An arginine stands at the start of a short helix on the target, a positive charge beside a largely hydrophobic surface rich in methionine. The target is the BTB domain of the speckle-type POZ protein homolog from Caenorhabditis elegans, and the binder is an 81-residue minibinder with three helices. Every structure and outcome here is computed by a structure prediction model, and none has been measured.

Target sequence: SDFTLVCKSDLGSPTQTFHIHKAILAARSRVFSAMFEHHMQESDTNMTTVDDIEPEVMRELLVYMYTGQTKYIE

Starting binder sequence: NILIKFLKLLKKKILKLVEKMKEKVKDEEIKKYLDEVAEEISKEFEKAKNSDDEEEVKRVARDMLADLVFGKIFLKMLEQN

Predicted starting complex, target first:
């Protein structure tokens, strides 16, 4: 893991933290690549906070990105 | 074909988001990269439209959905700057 997404809910669900791999997400989404490059220009941290996607939705998206990119089953 | 109509809608939404991102991004290199992304998305749609492999078309749809989600996140980051 080399990047952290902290995902806040507007609906009262608990905040969830996702530990991810930049290379896997960048291979699946070129928009993520652009977002990451912008984040690194604005900050030295390997983390960002998102608040407009519910944590459960983000989890399902991440599962798709990992299973479609690698043979990792988790 | 319903899946191709869905893909066309996704493509339109992503390209609109990319244009809005370009308006907000200050770095010219990132703007150029966003242009390349838009071009690649259009090429992928054209390949999917002409494909008879339904699983490949579904994969393109899932990739576009990921791009849409991260596009909305990215635009919100830019608007908060």
């Amino acid at each position: 893991s080399d990047f952290t997404l902290v995902c806040k809910s507007d609906l009262g669900s608990p905040t969830q933290t996702f530990h991810i791999h930049k290379a896997i997400l960048a291979a699946r989404s070129r928009v993520f690549s652009a977002m990451f490059e912008h984040h690194m220009q604005e900050s030295d941290t390997n983390m960002t906070t998102v608040d407009d996607i519910e944590p459960e939705v983000m989890r399902e998206l991440l599962v798709y990105m990992y299973t479609g990119q690698t043979k990792y089953i988790e | 074909n319903i899946l191709i109509k869905f893909l066309k809608l996704l493509k339109k939404k992503i390209l609109k988001l990319v244009e809005k991102m370009k308006e907000k991004v200050k770095d010219e290199e990132i703007k150029k990269y966003l242009d390349e992304v838009a071009e690649e998305i259009s090429k992928e749609f054209e390949k999917a439209k002409n494909s008879d492999d339904e699983e490949e078309v579904k994969r393109v749809a899932r990739d576009m959905l990921a791009d849409l989600v991260f596009g909305k996140i990215f635009l919100k980051m830019l608007e908060q700057n």

The binder's third helix lies along the hydrophobic surface, while its second passes the target's Arg30, Ala34 and His38. Substitutions are always in the binder, and each variant is built from and compared with the reference, the best design so far.

The first variant changes alanine 66 to valine, phenylalanine 70 to methionine and isoleucine 73 to valine, all in the third helix. Ala66 touches target Met65, Phe70 sits among target Phe32, Met35, Leu61 and Met65, and Ile73 meets target Met35, Val50 and Ile53. The combination is computed to be favorable and becomes the reference. The binder shifts, placing Val66 against target Tyr64 and Met65, Met70 against target Ser29 and Met65, and Val73 against target Leu5. Less bulk at 70 and 73 may let the helix settle better, though no single substitution can be credited.

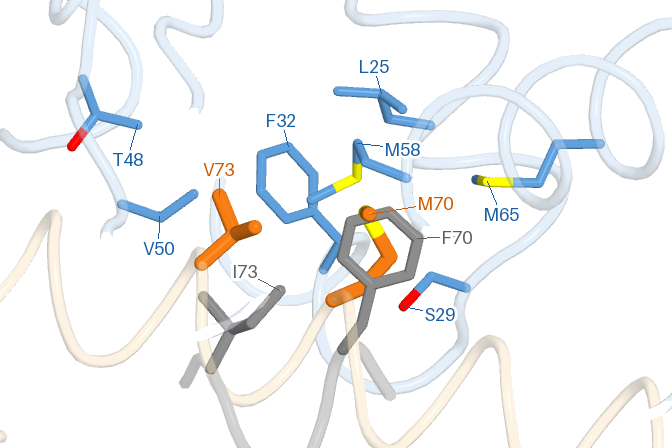
Phenylalanine 70 to methionine and isoleucine 73 to valine, with old side chains gray, new ones orange, and target residues including Phe32, Val50 and Met65 blue. Throughout, dashed lines are the polar contacts of just the one model drawn; only those that persist from model to model count as bonds in the text.

Next come valine 25 to isoleucine, in the loop after the first helix, and arginine 62, leucine 65 and phenylalanine 74 each to methionine, in the third. Val25 grazes target Met40, Arg62 lies on target Tyr64, Thr70 and Ile73, Leu65 meets target Leu61, and Phe74 covers target Val31, Met35 and Met40. The set is predicted to boost binding and is carried forward. Ile25 now rests on target Met40 and Met74 adds target Phe32, while Met62 loses target Ile73 and binder Met65 keeps the leucine's partner. Flexible nonpolar chains plausibly mold well to this surface.

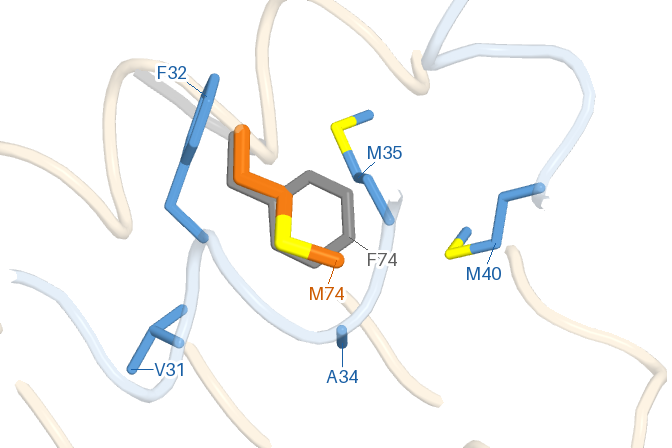
Phenylalanine 74 to methionine, beside target Val31, Phe32, Met35 and Met40.

Isoleucine 41 to arginine alters a second-helix residue in marginal contact with target Arg30. The calculation disfavors it, and the reference stands. The new arginine lies close to target Arg30, so repulsion between positive charges is a likely cause.

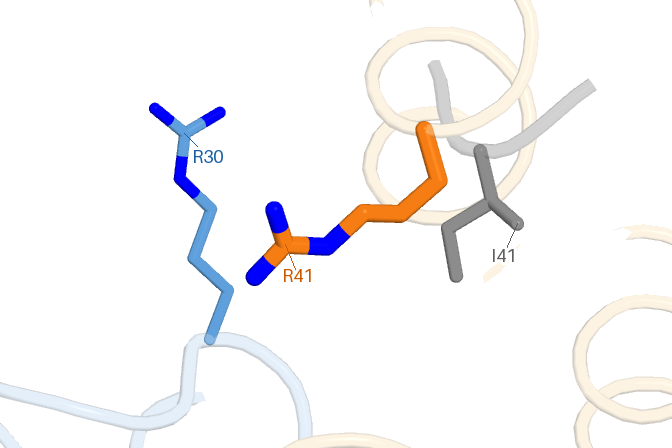
Isoleucine 41 to arginine, with target Arg30.

Another variant combines phenylalanine 6 to leucine, aspartate 67 to alanine and asparagine 81 to glutamate. Phe6, in the first helix, has no stable target contact; Asp67, in the third, forms a salt bridge with target Arg30; and the terminal Asn81 hydrogen-bonds to target Glu42. This is expected to be a much weaker binder and is dropped. Leu6 brushes target Glu74, Glu81 bonds to target His39, and Ala67 has no partner. Binder Glu44 also loses its bridge to target Arg30, so poorer compensation of that charge may explain much of the loss.

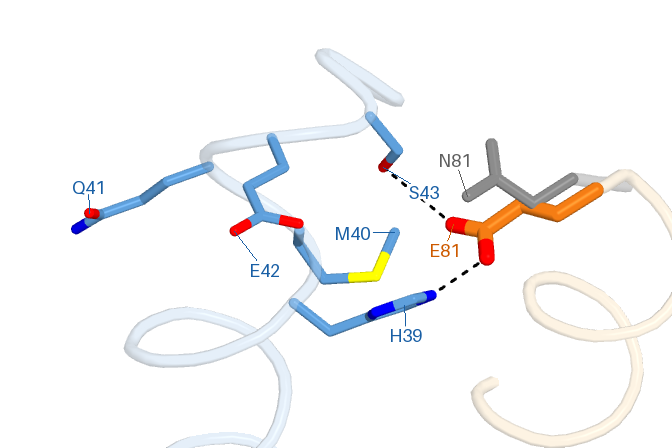
Asparagine 81 to glutamate, with target His39 through Ser43.

Methionine 62 to phenylalanine, lysine 72 to alanine and leucine 78 to arginine all fall in the third helix. Met62 touches target Tyr64 and Thr70, Lys72 pairs with target Asp52 and leans on Ile53, and Leu78 meets target Glu42. Together they are predicted to diminish binding and are not kept. Phe62 adds target Ile73 and Arg78 bridges to target Glu42, but Ala72 reaches nothing. Losing the lysine's contacts, along with packing on target Leu61 and Phe3, may outweigh the gains.

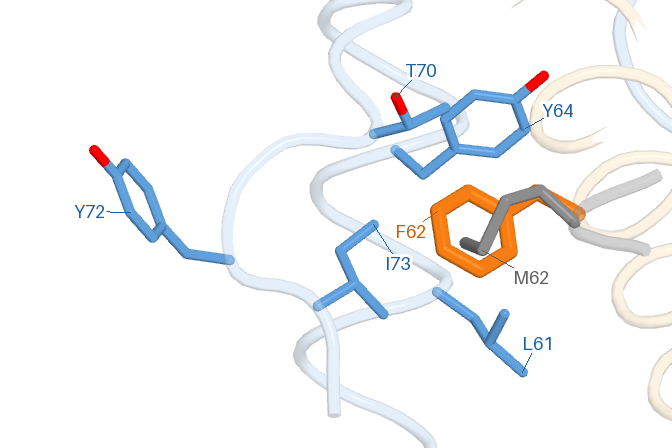
Methionine 62 to phenylalanine, near target Tyr64, Thr70 and Ile73.

The following variant makes isoleucine 30 to leucine, lysine 58 to threonine and aspartate 63 to asparagine. Ile30, early in the second helix, contacts target His38 and Met40; in the third, Lys58 rests on target Ile73 and Asp63 hydrogen-bonds to target Tyr64. The result is computed to be unfavorable, leaving the reference in place. Leu30 lies against target Ala34, Met35 and His38, Thr58 loses contact, and Asn63 keeps the hydrogen bond. The shorter chain at 58 could contribute, but the effects cannot be separated.

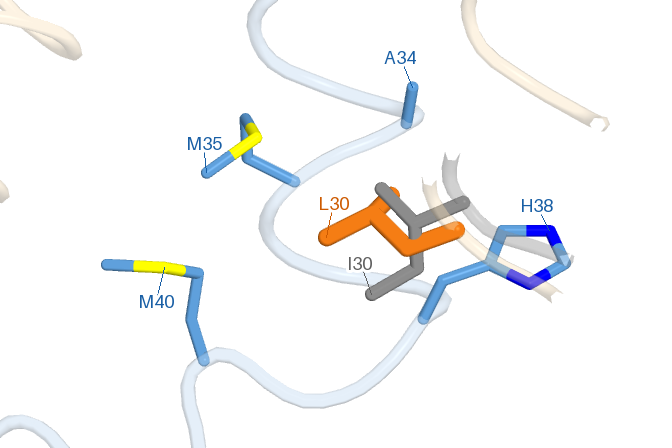
Isoleucine 30 to leucine, among target Ala34, Met35, His38 and Met40.

Toward the binder's C-terminus, valine 73 to phenylalanine accompanies lysine 76 to tyrosine and asparagine 81 to histidine. Val73 touches target Phe3 and Leu5, Lys76 target Thr48, and Asn81 target Glu42. The variant is strongly disfavored by the calculation and discarded. The binder cannot be placed reliably, so its new contacts are unknown. One possibility is that an aromatic ring at 73 is too large to fit against the target's strands.

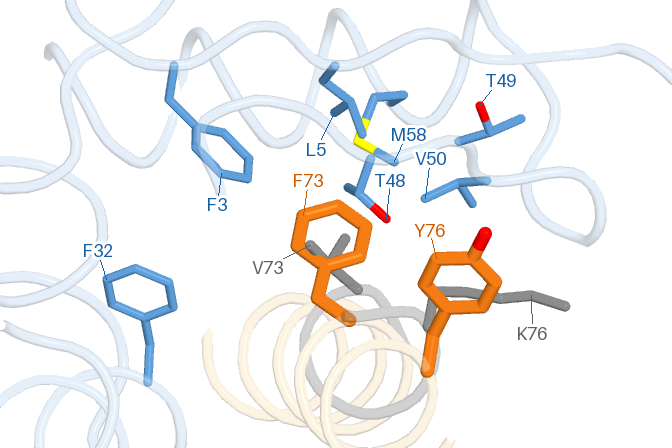
Valine 73 to phenylalanine and lysine 76 to tyrosine, with target Phe3, Leu5, Thr48 and Val50.

Glutamate 40 to tyrosine is tried with aspartate 63 to isoleucine and methionine 77 to threonine. Glu40 bridges from the second helix to target Arg30, Asp63 bonds to target Tyr64, and Met77, late in the third helix, nestles among target Phe3, Phe32, Met35, Thr45 and Thr48. A weaker binder is expected, and the reference is retained. Tyr40 merely rests on target Arg30, Ile63 has no steady partner, and Thr77 touches target Met40 and hydrogen-bonds to Thr48. The lost salt bridge, Tyr64 bond and nonpolar packing could each be responsible.

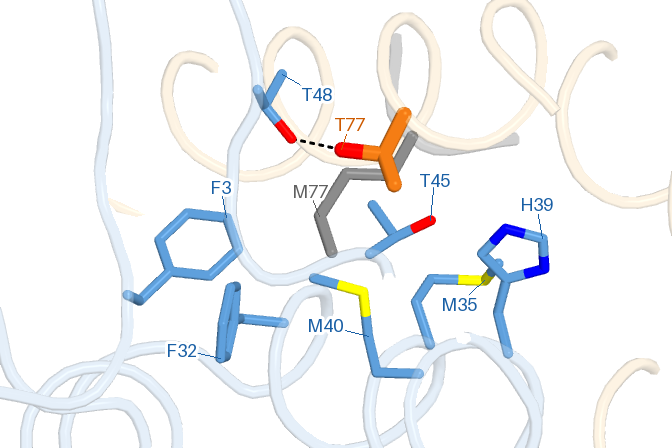
Methionine 77 to threonine, amid target Phe3, Phe32, Met35, Met40 and Thr48.

Methionine 62 to alanine, alone, trims a side chain lying on target Tyr64 and Thr70. It is computed to be about neutral and is not adopted. Ala62 still touches target Tyr64 and also meets target Ile73, suggesting that a long side chain adds little here.

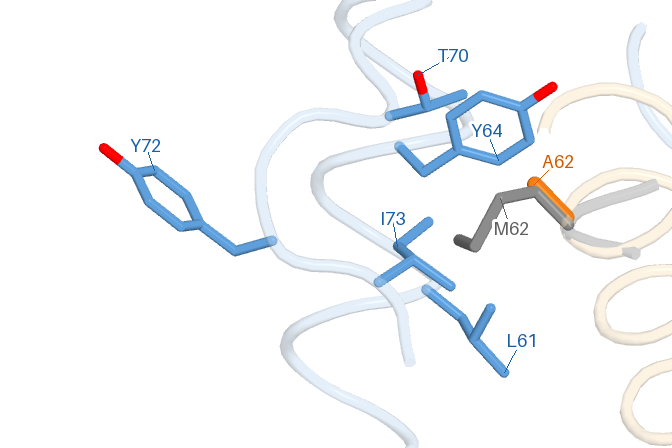
Methionine 62 to alanine, near target Tyr64, Thr70 and Ile73.

Valine 69 to alanine shortens a residue in the middle of the third helix that presses on target Ile53, Met58 and Leu61. The substitution is predicted to boost binding and enters the reference. Ala69 only skims those residues, but binder Met70 gains target Met58, and binder Lys72 trades its salt bridge with target Asp52 for a hydrogen bond to that residue's backbone. The smaller side chain probably gives its neighbors room to fit.

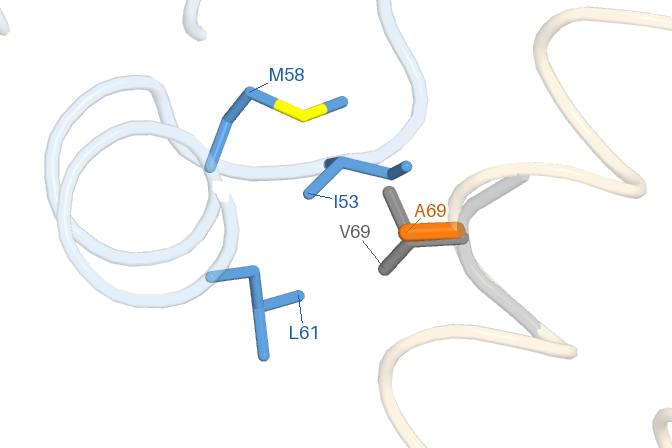
Valine 69 to alanine, facing target Ile53, Met58 and Leu61.

Isoleucine 25 to valine, isoleucine 41 to valine and alanine 69 to proline follow. Ile25 rests on target Met40, Ile41 grazes target Arg30, and Ala69 makes the light contacts just described. This variant is computed to be unfavorable and is set aside. Both valines touch their partners only faintly, Pro69 presses on target Ile53 and Leu61, and binder Asp63 loses its bond to target Tyr64. Proline lacks a backbone amide hydrogen and may distort the helix.

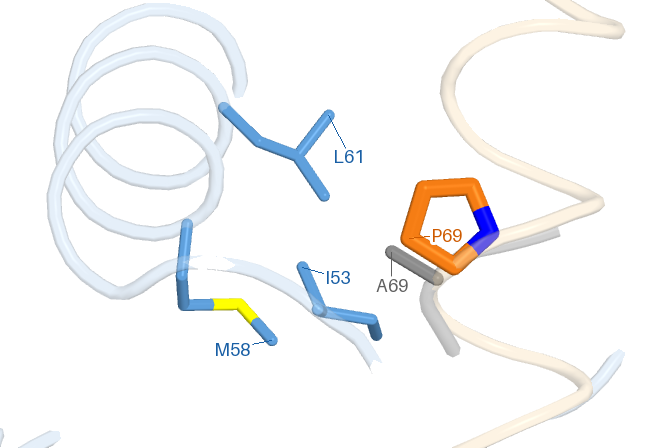
Alanine 69 to proline, facing target Ile53, Met58 and Leu61.

Along the second helix, a variant changes glutamate 29 to aspartate, glutamate 40 to aspartate and glutamate 44 to tyrosine. Glu29 touches target His38, and the other two form salt bridges with target Arg30. Predicted binding is essentially unchanged, so the reference stays. Asp29 hardly reaches target His38, Asp40 keeps its bridge, and Tyr44 has no stable contact. Binder Asp67 swaps its own bridge for a hydrogen bond to target Ser29. Target Arg30 apparently does not need all three acidic partners at once.

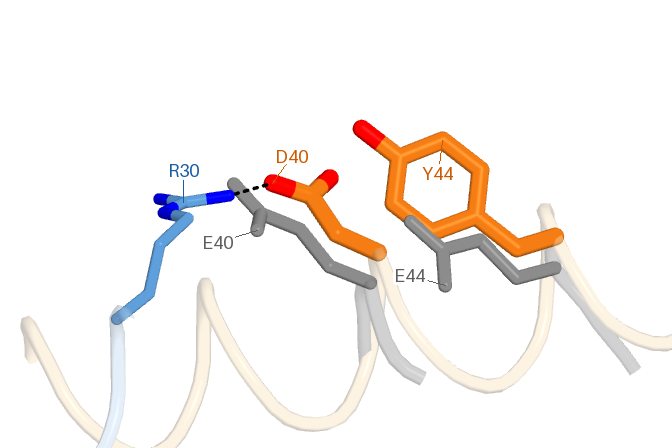
Glutamate 40 to aspartate and glutamate 44 to tyrosine, around target Arg30.

Isoleucine 41 to valine is then combined with methionine 65 to leucine, alanine 69 to valine and valine 73 to isoleucine. Ile41 grazes target Arg30, binder Met65 touches target Leu61, Ala69 skims target Ile53, Met58 and Leu61, and Val73 meets target Phe3, Leu5 and Val50. The set is predicted to diminish binding sharply and is rejected. Positions 41 and 65 keep their contacts, Val69 packs more closely, and binder Ile73 loses target Phe3. Added bulk on successive turns, at 69 and 73, may hold the helix out of its best position.

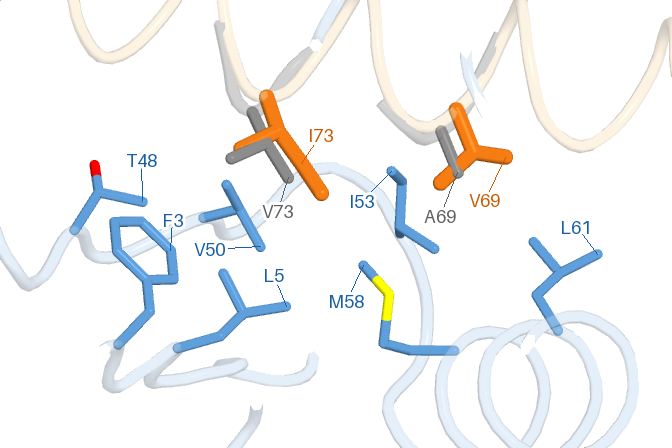
Valine 73 to isoleucine and alanine 69 to valine, with target Phe3, Leu5, Val50, Ile53 and Leu61.

The next substitutions are isoleucine 30 to threonine, tyrosine 33 to lysine and glutamate 55 to lysine. Ile30 contacts target His38 and Met40, and Tyr33, a turn later, touches target Ala34 and His38 and bonds to the backbone of target Arg30. Glu55, early in the third helix, has no steady partner. This is expected to be a much stronger binder and becomes the reference. Thr30 rests on target Met35, Lys33 keeps target Ala34 and bridges to Glu37, and Lys55 reaches target Ile73 and Glu74. Both lysines lie by target glutamates, so better charge matching is a plausible reason, although their share cannot be separated from the threonine's.

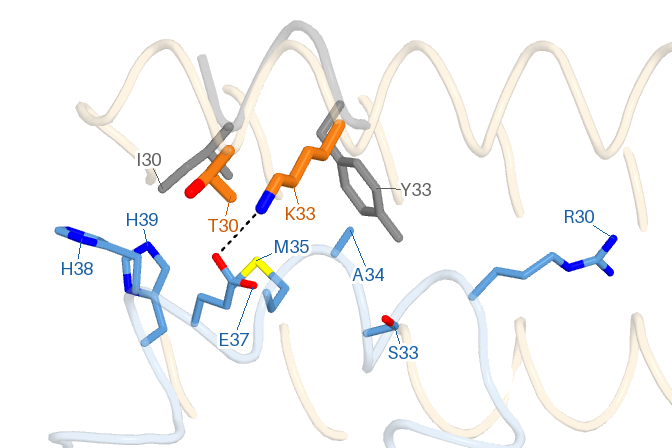
Tyrosine 33 to lysine and isoleucine 30 to threonine, along target Ala34, Met35, Glu37 and His38.

Another variant joins aspartate 27 to glutamate, glutamate 44 to phenylalanine, aspartate 67 to proline and methionine 70 to arginine. The loop residue Asp27 touches target His38, and Glu44 pairs with target Arg30. Asp67 bridges to the same arginine and hydrogen-bonds to target Ser29 and the backbone of Arg30 and Val31, while Met70 sits among target Leu25, Ser29, Phe32 and Met58. The calculation heavily disfavors the variant, which is dropped. No dependable binding arrangement emerges. Proline would remove the aspartate's network and could bend the helix, and arginine would put charge into a mostly nonpolar pocket.

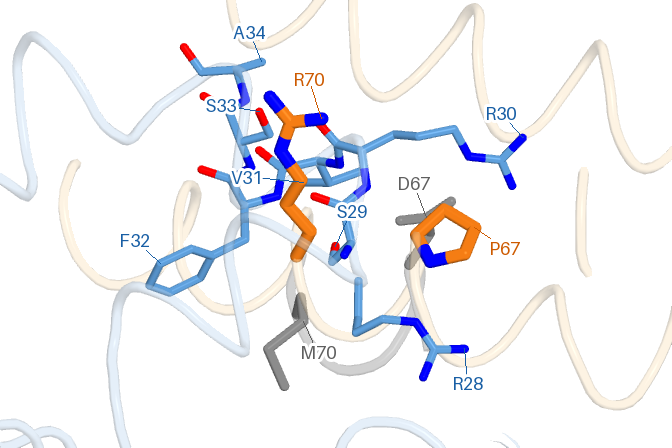
Methionine 70 to arginine and aspartate 67 to proline, laid onto the reference's pose beside target Arg28 through Ala34.

Methionine 65 to phenylalanine replaces a binder side chain resting on target Leu61. The computed effect is negligible, and methionine stays. Phe65 keeps target Leu61 and adds Val57, so there seems to be room for a ring but little benefit from it.

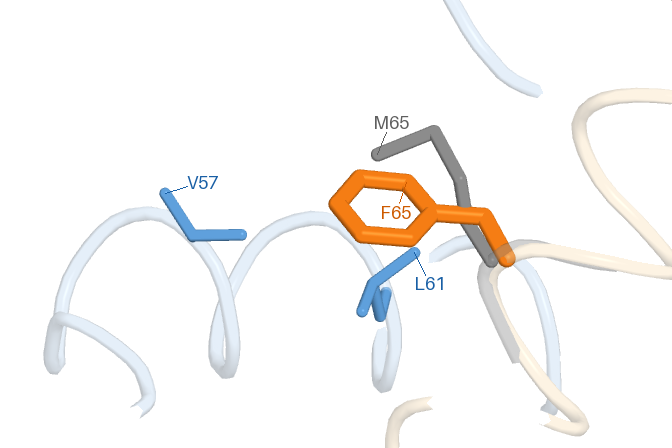
Methionine 65 to phenylalanine, beside target Val57 and Leu61.

Valine 66 to alanine, methionine 70 to phenylalanine and methionine 74 to tyrosine run along one face of the third helix. Val66 touches target Ser29, Tyr64 and Met65, Met70 lies by target Leu25, Ser29, Phe32 and Met58, and Met74 meets target Phe32, Met35 and Met40. The combination is computed to be unfavorable and is not carried forward. Ala66 loses target Tyr64 but makes a backbone hydrogen bond to Ser29. Phe70 spreads onto target Leu61, Leu62 and Met65, and Tyr74 exchanges target Met40 for Phe36. The rings may displace polar contacts, since binder Lys33 loses its bridge to target Glu37 and binder Asp67 its bond to target Ser29.

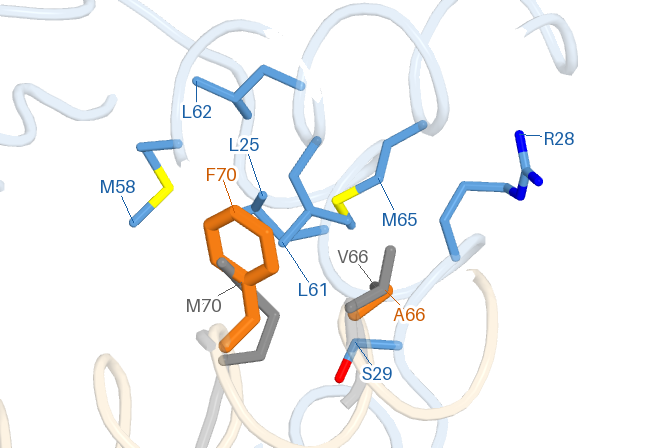
Methionine 70 to phenylalanine and valine 66 to alanine, with target Leu25, Ser29, Met58, Leu61 and Met65.

The best design overall is the reference established by the variant that introduces Thr30, Lys33 and Lys55. It also carries Ile25, Met62, Met65, Val66, Ala69, Met70, Val73 and Met74. Its interface is modelled with confidence, and it is expected to be a far stronger binder than the starting design.

Final binder sequence: NILIKFLKLLKKKILKLVEKMKEKIKDEETKKKLDEVAEEISKEFEKAKNSDDEKEVKRVAMDMMVDLAMGKVMLKMLEQN

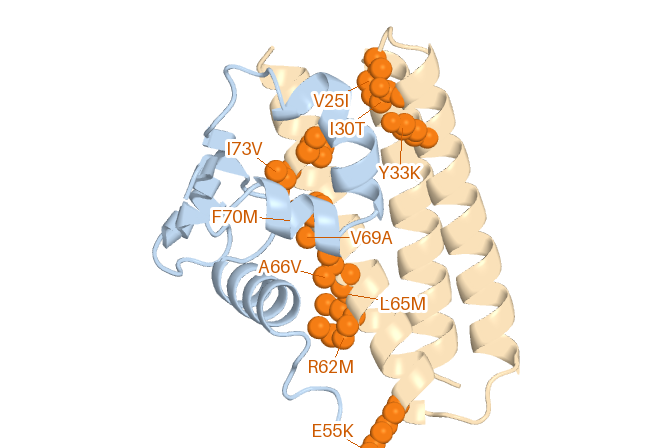
The whole final complex, with the target pale blue, the binder pale orange and side chains that differ from the start as orange spheres.

The predictions favor an interface carried by the binder's third helix, with valine at 66 and 73, alanine at 69, and flexible methionines at 70, 74 and 77 over the target's hydrophobic surface. Among these, only the benefit of alanine at 69 is isolated; the rest are inferred from combined substitutions. Binder positions 62 and 65 are more permissive, accepting alanine and phenylalanine respectively.

Around that core, the predictions favor matched charges and hydrogen bonds: Asp67 at target Ser29 through Val31, an acid at 40 for target Arg30, Asp63 for target Tyr64, and lysines at 33, 55 and 72 near target Glu37, Glu74 and Asp52. They disfavor arginine at binder position 41, beside target Arg30. On the evidence of combined substitutions, they also argue against proline within the third helix, charge or an aromatic ring at 70, and side chains larger than valine at 73.